# Designing a minibinder against type II secretion system protein H

The target is type II secretion system protein H from Oxalobacteraceae, and the sequence used here may represent a single domain of it.

Target sequence: MALPSMGKFINQTRLSGNVNEFIAATMLARSEAIQRAGAVTICRSSGAESGSNACDKSNSNWSSGWLIYVGTAADSPDSDASSAHRILARQGAFNAGTSITPASTATAITYNASGAPWPAPPGDFTFTFKNDFSHKVCFSPSGRISALPAGADTCPA

Starting minibinder, 67 residues: LSAAERRRRLDFMRRYGAAIGADPREMEEAMRPFARALERGDLDEIRRSMPDLDDLTPRERRRFDAL

Modelled complex:
Amino acid sequence: MALPSMGKFINQTRLSGNVNEFIAATMLARSEAIQRAGAVTICRSSGAESGSNACDKSNSNWSSGWLIYVGTAADSPDSDASSAHRILARQGAFNAGTSITPASTATAITYNASGAPWPAPPGDFTFTFKNDFSHKVCFSPSGRISALPAGADTCPA
Amino acid sequence: LSAAERRRRLDFMRRYGAAIGADPREMEEAMRPFARALERGDLDEIRRSMPDLDDLTPRERRRFDAL
Repeated sequence: MALPSMGKFINQTRLSGNVNEFIAATMLARSEAIQRAGAVTICRSSGAESGSNACDKSNSNWSSGWLIYVGTAADSPDSDASSAHRILARQGAFNAGTSITPASTATAITYNASGAPWPAPPGDFTFTFKNDFSHKVCFSPSGRISALPAGADTCPA
Repeated sequence: LSAAERRRRLDFMRRYGAAIGADPREMEEAMRPFARALERGDLDEIRRSMPDLDDLTPRERRRFDAL
């Protein structure tokens, strides 16, 4: 019976929490899209908890945080100066050393009025910390989201 | 280390675990080697095991401070 070191446990716990924050964000966005009968988008953002209302398309590492807003990816708050009121939620940056990357390199996920990702579900998201730990978050063809156990690296087809 | 000092270090670890969202039962299990290092007075292992508050995100730090 070998327990991980305290440092490894702390880092694994944080990474699992990051996965849970992301899943909660997708559930919120999907629920809001259904309830509003209109598109809701989660977009990669830098400075979401430091006053920025802008999506950030400069790369696909979501460890900087995200915004959730009413509208499509093309109708982001950054593209409409009056759009701050459309922001439903904000997530700030995760711990240094964290990486959150989609296989698709997407910088946004949009849910339509039916609760489906539009135009298609994003690819897997991989959560890592300092390349030492890995969690995968999977989207089914219908857009259902699930997290794999730590260390598992193959999403079901 | 005195019993009081060992207790304070264990309480710090529990508070830190709560701030990062750890399950309390899992945190207690993960802490057992640290608790034994405290009992032995293994100062090097204790120092290497202590997490740094500066590593917490602003949100985690607010949770830590509130506990």

The site on the target includes a helical stretch bearing hydrophobic M6, F9 and I10, polar T13, and charged R14 and E21, along with nearby strand and loop residues. All structures and binding effects described here come from computation, and only experiments could confirm them.

Each variant is built from and compared with the parent sequence, meaning the best design up to that point. Changes are always made in the binder.

## 1. R59W

Q: What does R59W, which puts a large aromatic side chain in helix 4, do to the design?

A: The change is predicted to be neutral. The arginine only grazes target E21, E49 and Q91, and the tryptophan finds no lasting contact, so little appears to be lost or gained. The starting design remains the parent sequence.

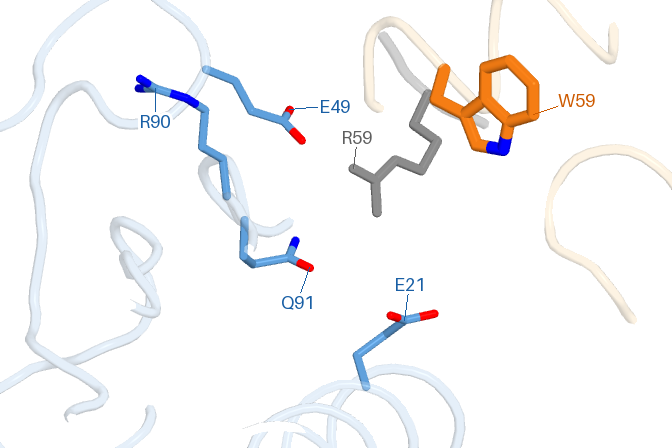
R59W is shown with target E21, E49, R90 and Q91, with the old side chain in gray, the new one in orange and target residues in blue. Each close-up shows one of several predicted models, with close polar atoms joined by dashes; some don't hold up in repeat predictions, and the text doesn't count them.

## 2. A30G

Q: How does A30G, which removes a methyl group from helix 2, fare?

A: It is predicted to be beneficial. Alanine rests against target F9, whereas glycine only brushes M6 and F9. Elsewhere, binder S49 gains contact with target M6, while binder Y16 loses its hydrogen bond to R14, I20 leaves T13 and A22 leaves F9. These contacts do not readily explain the gain, though the smaller residue may let the helices settle differently. A30G is carried forward.

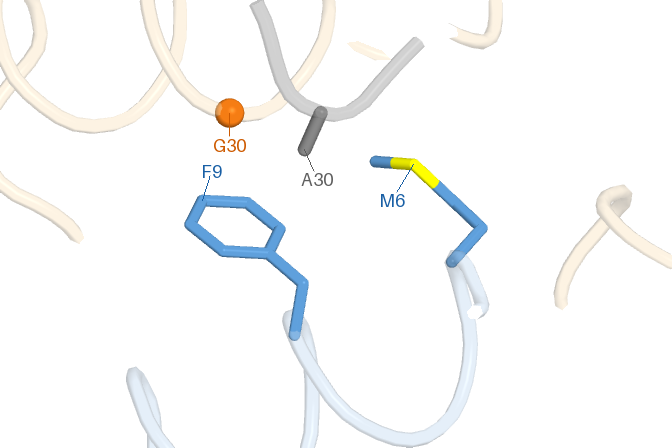
A30G is shown beside target M6 and F9.

## 3. Y16S

Q: What happens when Y16S trades an aromatic ring in helix 1 for a small polar group?

A: The variant is predicted to be strongly deleterious. Tyrosine lies against target I10, and with serine the binder can no longer be placed reliably on the target. The ring probably supplies hydrophobic surface that supports the interface or the binder's own fold. Y16 stays.

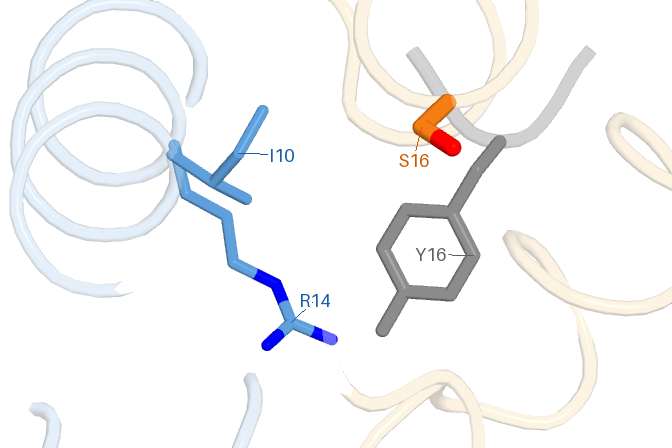
Y16S is shown with target I10 and R14.

## 4. R59S

Q: What is the effect of R59S, which shortens a helix 4 side chain and removes its charge?

A: The effect is predicted to be neutral. In the current parent sequence, R59 lies against target E49 and forms a salt bridge with it, while serine hardly reaches that residue. The bridge seems to add little, as is common for charge pairs exposed to water. The change is not kept.

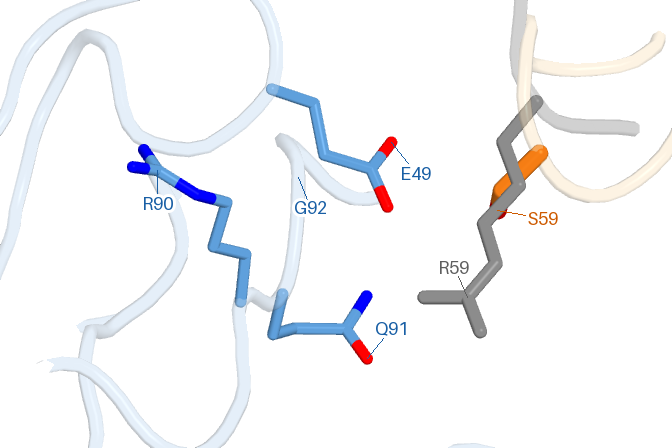
R59S is shown near target E49, R90, Q91 and G92.

## 5. P33A

Q: How does the design respond to P33A in helix 2?

A: This change is predicted to be deleterious. Proline contacts target L3, whereas alanine has no stable partner. New contacts appear between binder I20 and target T13 and between binder M27 and target M6, and binder D55 forms a salt bridge with K130, but they do not compensate. Proline may matter for its nonpolar contact or for how it shapes the helix, and it is retained.

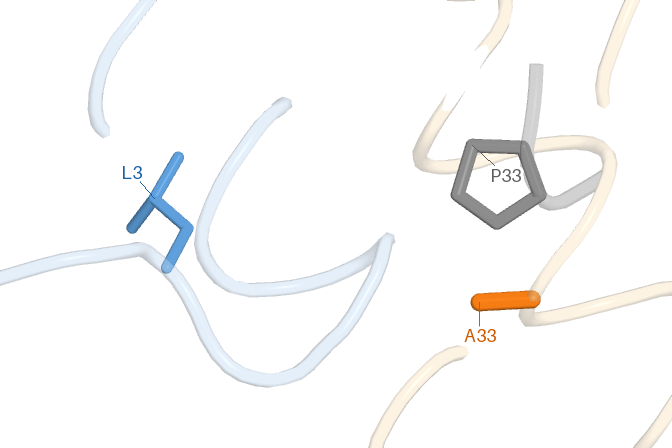
P33A is shown next to target L3.

## 6. M31F

Q: What comes of M31F, which replaces a flexible side chain in helix 2 with a rigid ring?

A: The result is predicted to be deleterious. Methionine only skims target M6, while phenylalanine presses against M6 and F9, and binder F34 also gains contact with M6. More contact need not mean a better fit, and the ring may crowd this part of the interface. The parent sequence is unchanged.

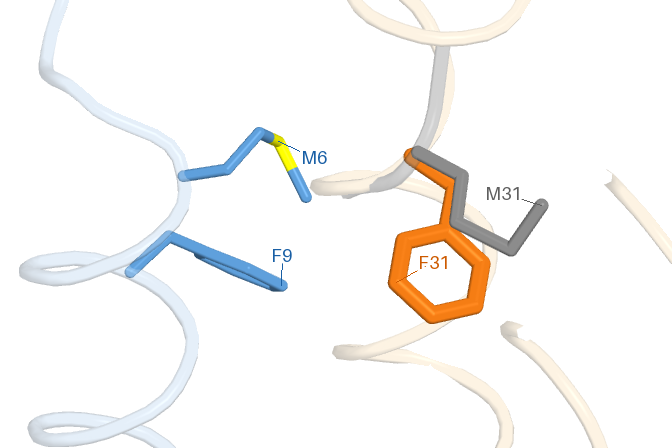
M31F is shown with target M6 and F9.

## 7. M31L

Q: What comes of M31L, which places a branched aliphatic side chain at the same position?

A: Leucine is predicted to be beneficial. It turns methionine's glancing touch on target M6 into close packing. Less flexible than methionine and less bulky than phenylalanine, it plausibly fits this hydrophobic spot without crowding it. M31L joins A30G in the parent sequence.

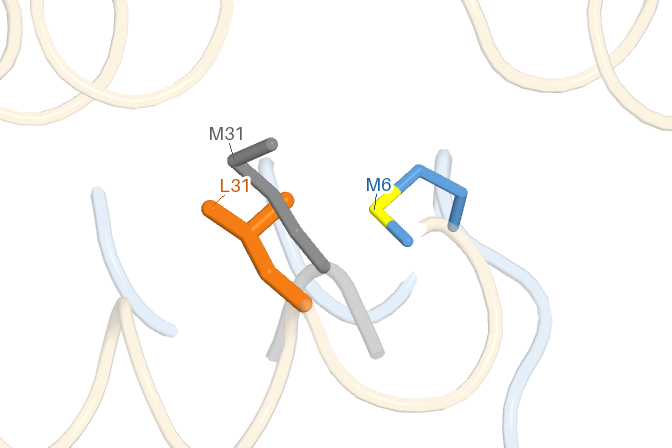
M31L is shown beside target M6.

## 8. L31F+R63N

Q: How does L31F+R63N, which alters helices 2 and 4 together, turn out?

A: The pair is predicted to be strongly deleterious. Leucine contacts target M6, and phenylalanine reaches F9 as well. Asparagine gives up the salt bridge from R63 to target E21 and finds no steady replacement. Binder R59 also loses a hydrogen bond to target Q91, and binder R62 a salt bridge to E49. Both crowding and lost charge pairing could contribute, but their shares cannot be separated. Neither change is kept.

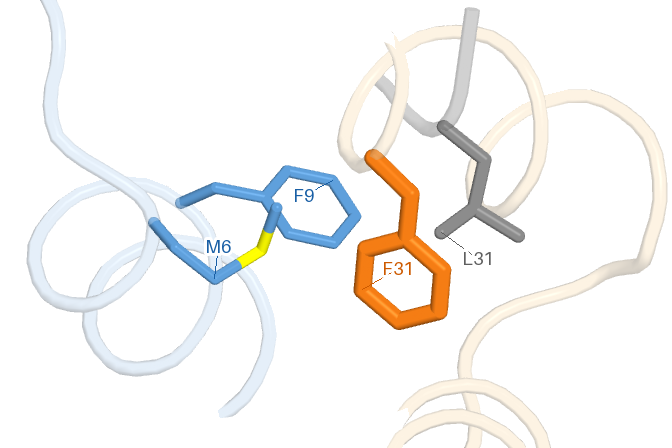
L31F is shown with target M6 and F9.

## 9. F34D

Q: What does F34D, which swaps a ring for a carboxylate in helix 2, do?

A: It is predicted to be strongly deleterious. Although F34 makes only faint contact with target M6, the aspartate variant has no dependable modelled binding arrangement. So light a contact hardly explains the loss. The ring may support the binder's core, or a charge may be poorly tolerated near this nonpolar patch. F34 stays.

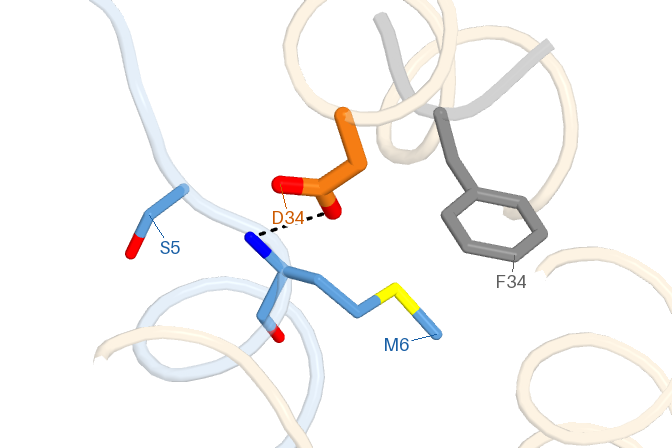
F34D is shown near target S5 and M6.

## 10. D55G+R59W

Q: What follows from D55G+R59W, which changes a loop residue and a nearby position in helix 4?

A: Together they are predicted to be strongly beneficial. G55 preserves the backbone hydrogen bond that D55 makes to target R14. In the parent sequence, R59 forms a salt bridge with target E49, hydrogen bonds to Q91 and the backbone of R90, and leans on Q91. Tryptophan instead settles against target E21, G92 and F94 and hydrogen bonds to the backbone of A93.

R59W alone is predicted to be neutral in the starting design, so context matters. Glycine may free the loop to position the ring, or the intervening helix 2 changes may help. Neither change earns sole credit, and both enter the parent sequence.

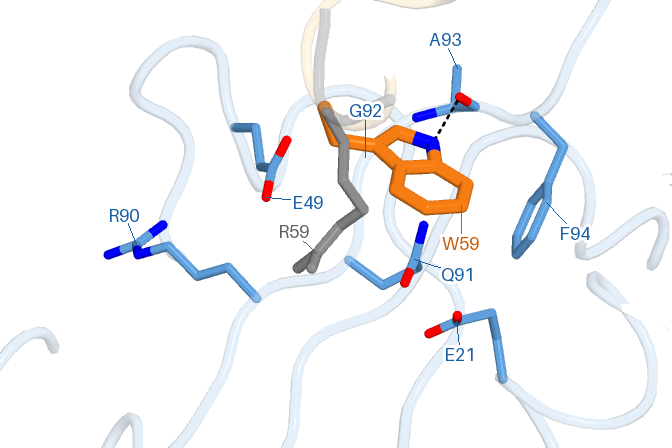
R59W is shown among target E21, E49, R90, Q91, G92, A93 and F94.

## 11. G30D

Q: How does G30D, which adds an acidic side chain to helix 2, affect the design?

A: The variant is predicted to be strongly deleterious. Glycine sits lightly by target M6 and F9, whereas aspartate hydrogen bonds to T13. Binder F34 and E45 gain contact with target M6 and L3, respectively, but binder L31 loses M6 and A22 loses T13. Taken with A30G, this suggests that there is little room here, particularly for a charge. G30 is retained.

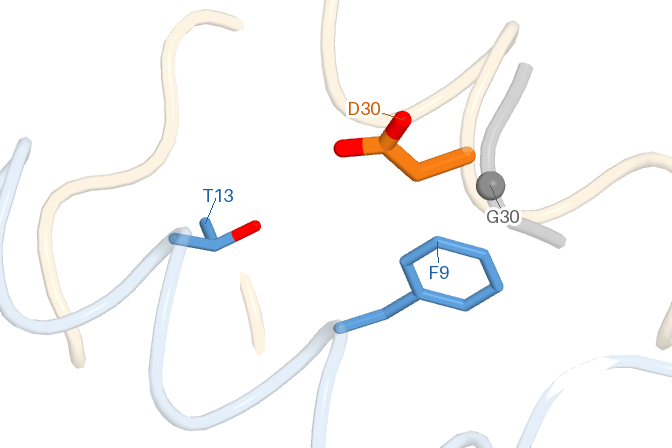
G30D is shown with target F9 and T13.

## 12. M13E+R63N

Q: What is the outcome of M13E+R63N, in helices 1 and 4?

A: This combination is predicted to be strongly deleterious. In the parent sequence, M13 nestles against target M6 and R63 pairs with target E21, but the variant yields no trustworthy model of the complex. A charge facing a hydrophobic residue and a lost salt bridge are both plausible causes, and neither is tested alone. Both changes are dropped.

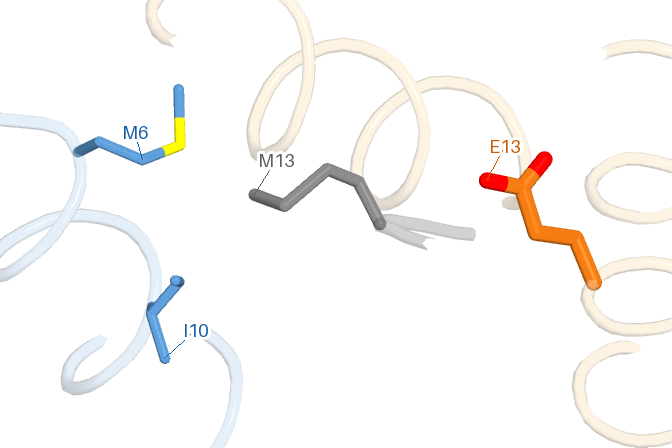
M13E is shown with target M6 and I10, with the variant overlaid on the earlier design's pose.

## 13. P51K

Q: What happens when P51K puts a long, charged side chain in a loop?

A: Lysine is predicted to be strongly deleterious. Proline sits against target I10, while lysine holds no consistent contact. Binder M13, Y16 and M27 gain contact with I10, and binder M13 and L31 lose target M6. The compact, rigid proline probably helps keep the hydrophobic surfaces aligned, and it stays.

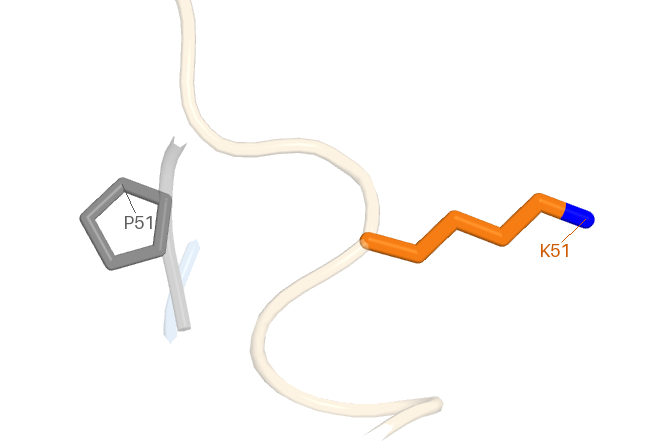
P51K is shown with the old binder overlaid on the new pose and no target residue near enough to draw.

## 14. I20W

Q: How does I20W, which enlarges a hydrophobic side chain in helix 1, fare?

A: The change is predicted to be strongly deleterious. Isoleucine lies along target R14, whose side chain offers a nonpolar stem beneath its charged tip. With tryptophan, the binder's placement becomes uncertain, perhaps because the ring is too large for the space. The parent sequence keeps I20.

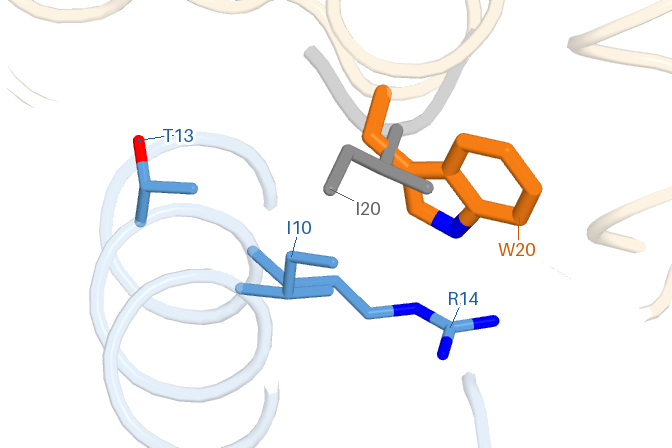
I20W is shown with target I10, T13 and R14, with the variant superimposed on the earlier design's pose.

## 15. W59H

Q: What does W59H, an exchange of one aromatic ring for another in helix 4, do?

A: Histidine is predicted to be strongly deleterious. Tryptophan's packing against target E21, G92 and F94 and its hydrogen bond to the A93 backbone give way to marginal contact with E21, E49 and Q91. The smaller, more polar ring apparently cannot span this surface, which supports a role for tryptophan in the present background. W59 remains.

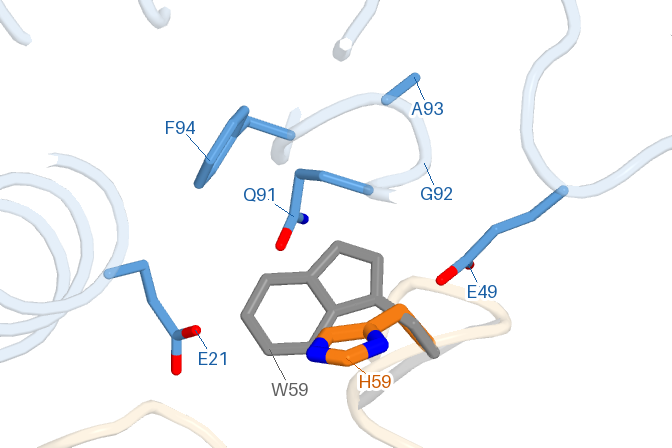
W59H is shown among target E21, E49, Q91, G92, A93 and F94.

## 16. L56F

Q: What is the effect of L56F, in the loop before helix 4?

A: It is predicted to be deleterious. Leucine and phenylalanine both just graze target R14, and binder Y16 gains contact with target I10, so the contacts do not account for the decline. L56 is kept.

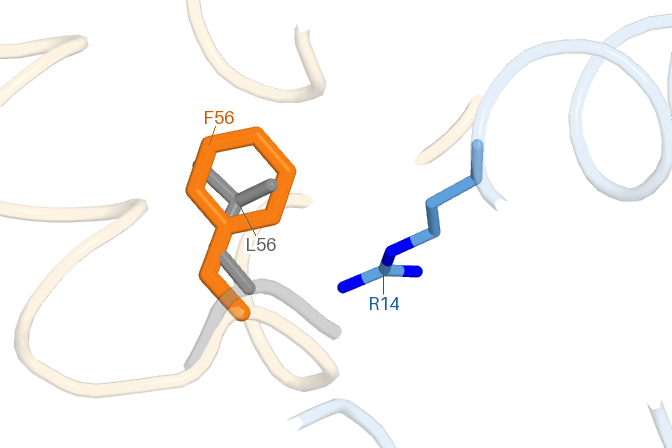
L56F is shown beside target R14.

## The resulting design

The best design overall carries A30G+M31L+D55G+R59W. Together these changes are predicted to be strongly beneficial relative to the start, and the interface is modelled with confidence.

Final sequence: LSAAERRRRLDFMRRYGAAIGADPREMEEGLRPFARALERGDLDEIRRSMPDLDGLTPWERRRFDAL

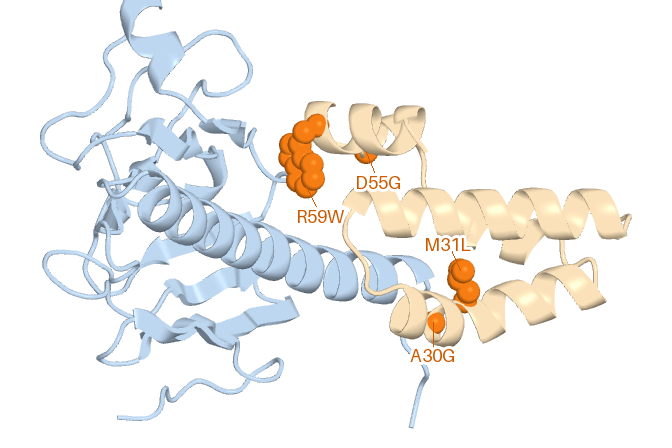
The whole final complex is shown with the target in pale blue, the binder in pale orange and side chains that differ from the start as orange spheres.

## What this target wants from a binder

Along the target's helical stretch, the predictions favor mostly nonpolar side chains of moderate size. Binder M13, L31 and the small S49 meet target M6, while binder M27 covers F9, P51 covers I10, A22 meets T13 and I20 lies along R14. Glycine is preferred at binder position 30 and proline at 33. The aromatic Y16 and F34 are worth keeping even though neither is a main contact in the final model.

Around the target's charged residues, the favored design offers complementary partners: binder E60 and the G55 backbone for R14, R62 for E49, and R63 for E21. Binder T57 meets target F94 and N95. Alongside G55, the predictions favor tryptophan at position 59, where its broad ring covers target E21, G92 and F94 and it hydrogen bonds to the A93 backbone.

The predictions argue against charges at binder positions 30, 34 and 51, and possibly 13, as well as bulky rings at 20, 31 and 56 and a smaller ring at 59. Across this site, they favor a side chain that fits its position over one that merely adds contacts.